# Variants of a minibinder against a DUF1878 family protein

The target was a DUF1878 family protein from Bacillaceae.

Target sequence: MSKLEEERLATLEYYIDLLVKQMDGTRFPWDYLIIRGKLSRRDVQSIYDTCEELSKEMEKQKAEGFVTFSPLLLQFRHALPPGLPWEETINALHSQGLYISLMDEFHKLIKKK

Starting binder sequence: SELLRIYKEITQYAKVGEIATDEEIKELLEDFVDALGSEVFERALEKLAEDEEAIKKIRKAFEEEGDPEGFKEFIKYRPTIKKLLEFYRQ

Folding the sequences together gives this model.
Amino acid sequence: MSKLEEERLATLEYYIDLLVKQMDGTRFPWDYLIIRGKLSRRDVQSIYDTCEELSKEMEKQKAEGFVTFSPLLLQFRHALPPGLPWEETINALHSQGLYISLMDEFHKLIKKK
Amino acid sequence: SELLRIYKEITQYAKVGEIATDEEIKELLEDFVDALGSEVFERALEKLAEDEEAIKKIRKAFEEEGDPEGFKEFIKYRPTIKKLLEFYRQ
Repeated sequence: MSKLEEERLATLEYYIDLLVKQMDGTRFPWDYLIIRGKLSRRDVQSIYDTCEELSKEMEKQKAEGFVTFSPLLLQFRHALPPGLPWEETINALHSQGLYISLMDEFHKLIKKK
Repeated sequence: SELLRIYKEITQYAKVGEIATDEEIKELLEDFVDALGSEVFERALEKLAEDEEAIKKIRKAFEEEGDPEGFKEFIKYRPTIKKLLEFYRQ
């Protein structure tokens, strides 16, 4: 990577830091968590793939009459990148309208505790 | 059938066991027993492990789903169910 490319990337990172200071983390909490956690696009896609798979499995289990979805929540928690707080991630996804049915069930499990 | 559903819920813990700690698995099973009811859970384990009429009902349920391989897996899993029943009764 050239010295000019490195300087340009550093300038862009500086601008992003300034913009993050202006962000309202309550309006787009998942986007904010992505930025603050420095998640890559691959990290984010992996989380979405997990949520998609768990959502499909949850609907199948509901149709079969399963009595609890605690194993699905545990799978979600273990699928997250290290250092990403799982309870905050659930709240952020839900607030931003992502995987609402799955996050609703996870909230029920958290609230019970 | 209720018995087939309970069996399927129990087998889910095998998948989770590859990623979960022993303490996490114990907590999941406690949650399941609490949600299902301990008497119902113990009776289901007894039927799955030992009751030949229940086994016939399970075979029929898998046939109705079009999943004869599922019944073969159930037969293979029965020793684990017997161990779980023995552990639960301690």

All structures here were predicted, and every binding outcome was computed from them rather than measured.

## E24->L and D31->W

With E24->L and D31->W, both in binder helix 2, the modelled interaction got much weaker. In the starting template, E24 had rested against target L74 and hydrogen-bonded to target H78, while D31 formed a salt bridge with target K113. The variant could not be placed reliably, perhaps because neither hydrophobic replacement could stand in for a carboxylate.

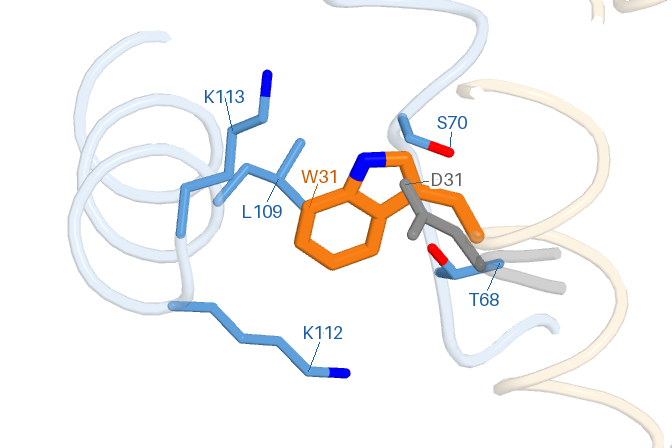
D31->W near target T68, S70 and K113, with the old side chain gray, the new one orange and target residues blue. Each close-up shows one of several predicted models, with close polar atoms joined by dashes; some don't hold up in repeat predictions, and the text doesn't count them.

## R5->K and A35->I

Combining R5->K with A35->I was predicted to be harmful. In helix 1, R5 had touched target G65 and F66 and hydrogen-bonded to the G65 backbone; lysine only touched G65. In helix 2, isoleucine added target T68 to alanine's contact with V67, while binder Q12 lost its bond to target Q61. The added packing apparently did not repay the lost bonds.

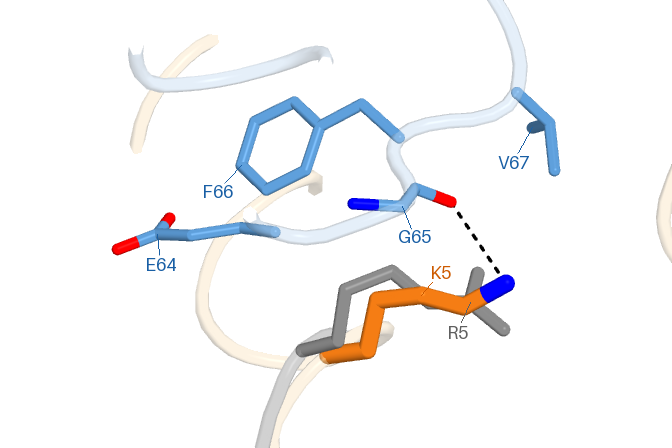
R5->K beside target E64, G65, F66 and V67.

## D31->L

On its own, D31->L was expected to hurt. The salt bridge to target K113 disappeared, and leucine only grazed target S70, suggesting that this polar patch had little to offer a hydrophobic side chain.

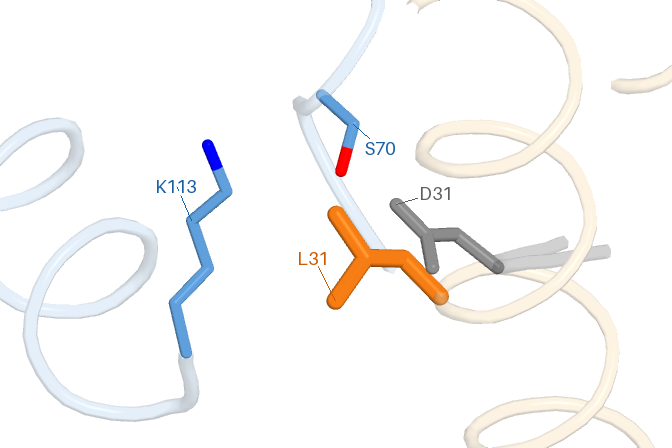
D31->L with target S70 and K113.

## E9->L and E24->R

The modelled interaction became far weaker with E9->L and E24->R, and no dependable binding arrangement emerged. E9, in helix 1, had lain against target F66 and hydrogen-bonded to the backbone of target V67. Leucine's side chain cannot form such a bond, and arginine reversed the charge beside target H78, so either mutation could have been responsible.

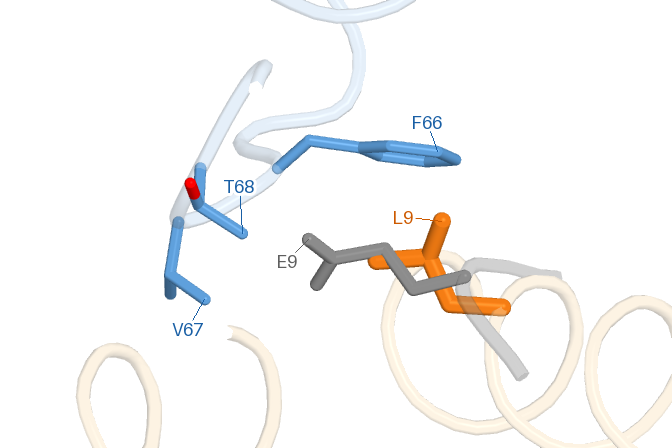
E9->L, superimposed on the template's pose, near target F66, V67 and T68.

## Q12->E and F74->L

Together, Q12->E and F74->L were predicted to be helpful, and this variant became the template. Q12, in helix 1, had bonded to target Q61 and touched P71; glutamate instead leaned on target F66, close to the like-charged E57. Binder position 74, in helix 5, made no consistent target contact before or after. Elsewhere, binder Y13 gained packing against target T68 and S70. The contacts did not reveal which mutation mattered.

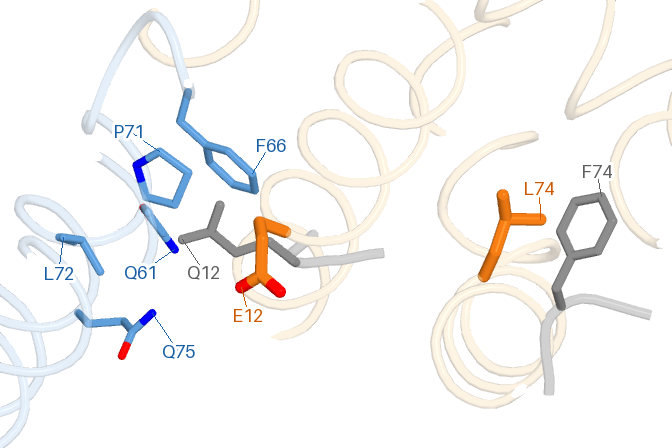
Q12->E and F74->L, with target Q61, F66 and P71 among the residues drawn.

## R5->Y

R5->Y was predicted to be harmless but brought no gain, so the template kept arginine. Tyrosine still touched target G65 but gave up the backbone bond and the contact with target F66. A new hydrogen bond from binder E9 to target T68 may have compensated.

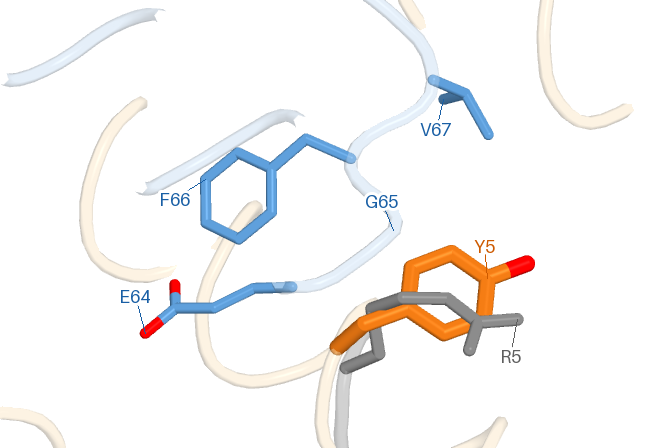
R5->Y beside target E64, G65, F66 and V67.

## E24->K

The single mutation E24->K was expected to hurt badly. In this template, E24 sat against target L74 and H78, hydrogen-bonded to that histidine and formed a salt bridge with target R77. With lysine, the binder had no reliable placement. A positive charge facing R77 probably turned attraction into repulsion, and the earlier variants that removed this acid had fared similarly.

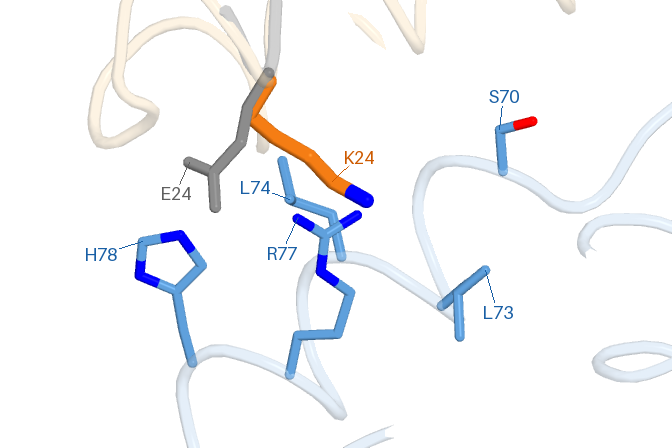
E24->K, superimposed on the template's pose, near target L74, R77 and H78.

## Y13->P and V16->Y

Introducing Y13->P and V16->Y into helix 1 made the modelled interaction much weaker. Y13 had covered target T68, S70 and P71, and V16 had nestled among target P71, L74 and Q75. The variant's position was too uncertain to read new contacts. Proline may have distorted the helix, or tyrosine may have overfilled valine's space.

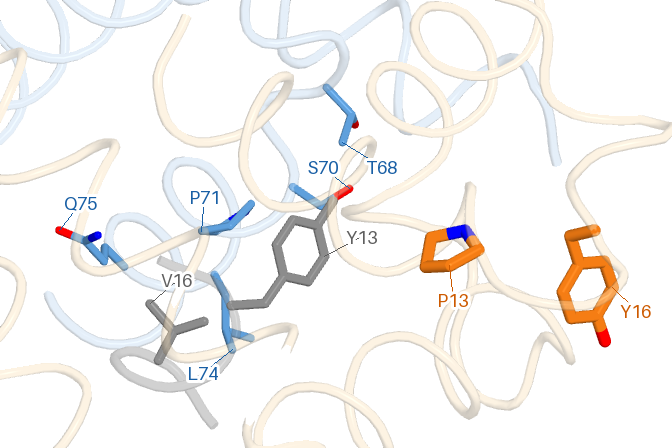
Y13->P and V16->Y, overlaid on the template's pose, with target T68, S70, P71, L74 and Q75.

## E27->D and D31->L

E27->D with D31->L, both in helix 2, was predicted to be very harmful. E27 had formed a salt bridge with target R77, which the shorter aspartate did not maintain. D31 had hydrogen-bonded to target S70 in this template, whereas leucine merely brushed it. Both losses plausibly contributed, though D31->L had been tried alone only on the earlier template.

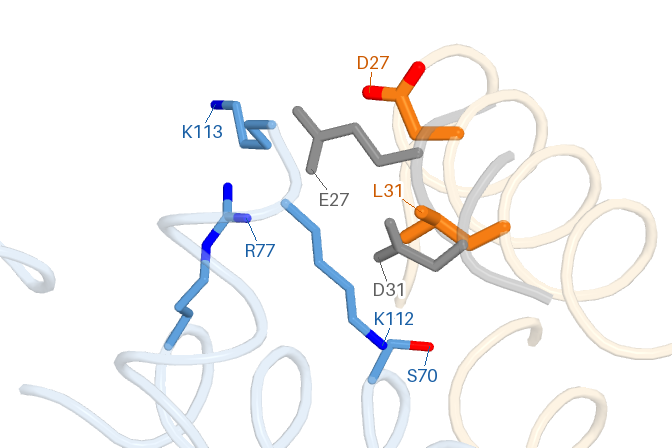
E27->D and D31->L near target S70, R77, K112 and K113.

## E9->F

With E9->F, the modelled interaction got weaker. Phenylalanine preserved the contact with target F66 but lost the hydrogen bond to the backbone of target V67. An aromatic neighbor for F66 was apparently no substitute for a polar hold on this loop.

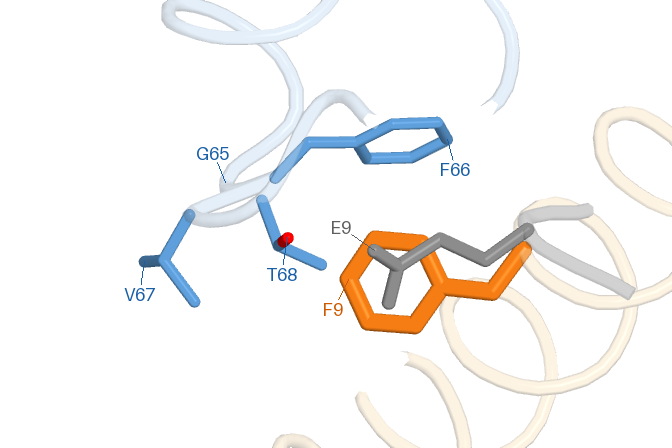
E9->F beside target G65, F66, V67 and T68.

## E9->R

E9->R was expected to hurt severely. Arginine touched target F66 and T68 and bonded to the backbone of T68 instead of V67. Meanwhile, binder R5 lost its hold on target G65, and binder K8 came off target F66. A long cation beside those two basic residues may have unsettled their grip on the loop.

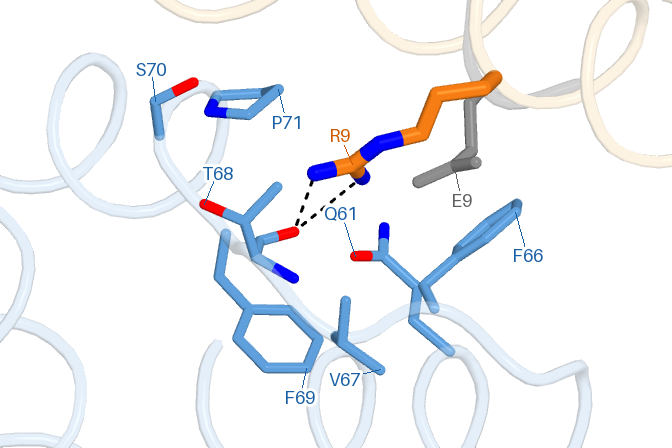
E9->R with nearby target residues including F66, V67 and T68.

## E12->K

After E12->K, the modelled interaction stayed about the same, and the template retained glutamate. Lysine kept the packing against target F66 and replaced the like-charge approach to target E57 with a salt bridge, while binder R5 lost its bond to target G65. Either these effects cancelled or charge mattered little here.

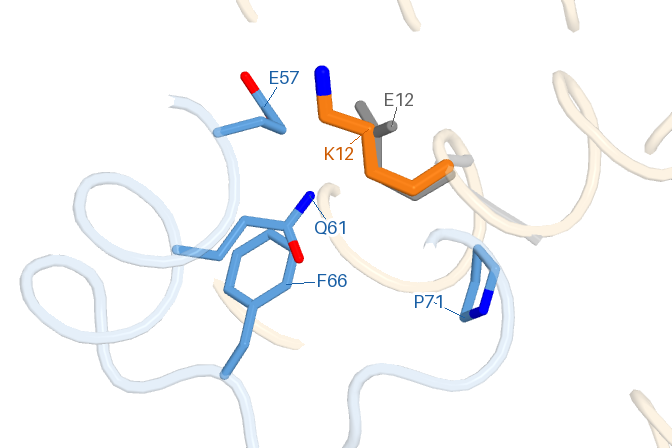
E12->K near target E57, Q61, F66 and P71.

## T21->S

T21->S was expected neither to help nor to hurt, and it was not carried forward. This binder loop position had no lasting target contact with either side chain, so removing a methyl group presumably cost little.

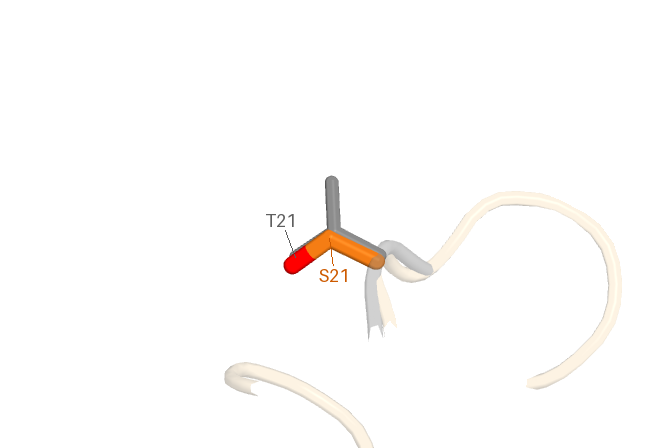
T21->S, with no target residue close enough to draw.

## Y13->M

Y13->M made the modelled interaction stronger, and the variant became the template. Tyrosine had pressed against target T68, S70 and P71, whereas methionine only skimmed P71. However, binder L28 and F32 now packed against that proline, and binder D31 gained a hydrogen bond to target T68. Replacing the bulky ring with a flexible, helix-friendly side chain may have let helix 2 settle more snugly.

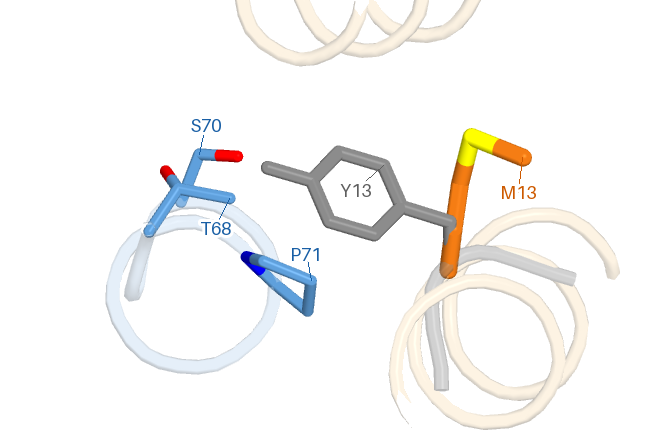
Y13->M beside target T68, S70 and P71.

## A20->S and F32->K

The pair A20->S and F32->K was predicted to be strongly harmful. Binder loop position 20 only grazed target L74 and H78 either way. In helix 2, F32 had packed against target T68 and P71, but lysine scarcely reached T68, and binder E9 lost a bond to that residue's backbone. Losing the aromatic packing seemed the likelier cause, although no variant isolated it.

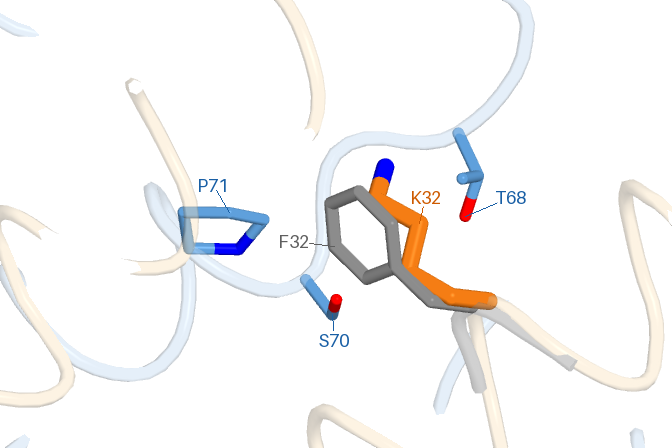
F32->K near target T68, S70 and P71.

## L28->F and A35->F

The modelled interaction grew much weaker with L28->F and A35->F in helix 2. L28 had spanned target S70, P71 and L74, but phenylalanine kept only L74. Position 35 switched from target T68 to V67, and binder D31 lost its bond to T68. One or both rings were probably too large for this close-fitting face.

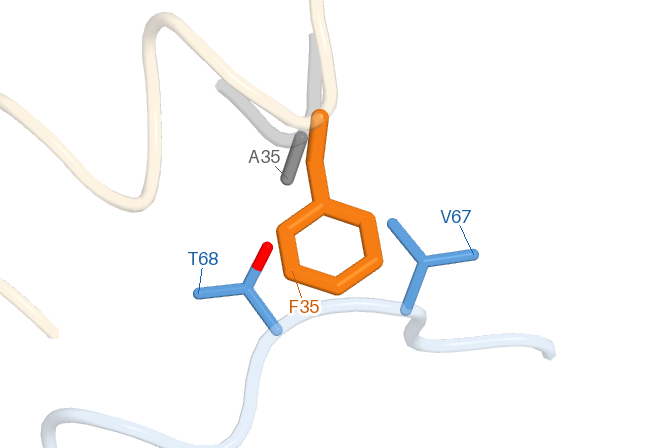
A35->F beside target V67 and T68.

## The design with Q12->E, Y13->M and F74->L

The best design overall carried Q12->E, Y13->M and F74->L. Its interface was predicted with confidence, and its modelled interaction was far stronger than that of the starting binder.

Final binder sequence: SELLRIYKEITEMAKVGEIATDEEIKELLEDFVDALGSEVFERALEKLAEDEEAIKKIRKAFEEEGDPEGFKELIKYRPTIKKLLEFYRQ

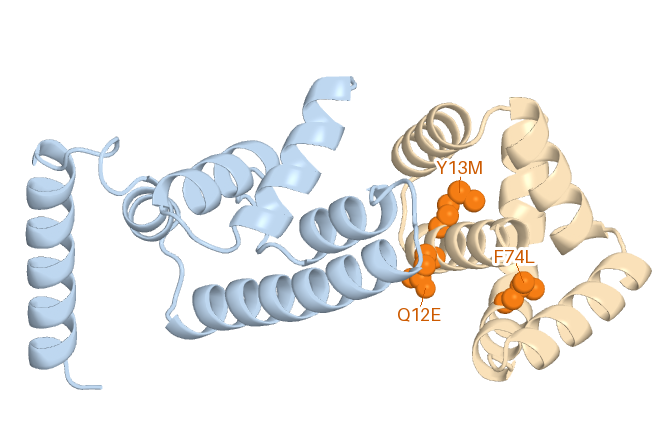
The final complex, with the target pale blue, the binder pale orange and side chains that differ from the start as orange spheres.

The predictions favored a hydrophobic center flanked by polar anchors on two binder helices. Binder V16, L28 and F32 covered the target surface around P71 and L74, with small A35 beside target T68, and methionine was preferred to tyrosine at binder position 13. On one flank, binder glutamates E24 and E27 paired with target R77, while binder D31 bonded to target T68 and S70. On the other, binder E9 and R5 held the backbone of the target's G65–T68 loop, and binder K8, never varied, paired with target E64.

Some freedom remained, since the binder tolerated tyrosine at 5, lysine at 12 and serine at 21. The predictions argued against positive charge at 9 or 24, phenylalanine at 9 and leucine at 31. Less certainly, because these mutations came in pairs, they also disfavored proline at 13, a shorter acid at 27, lysine at 32 and aromatic bulk at 16, 28 or 35.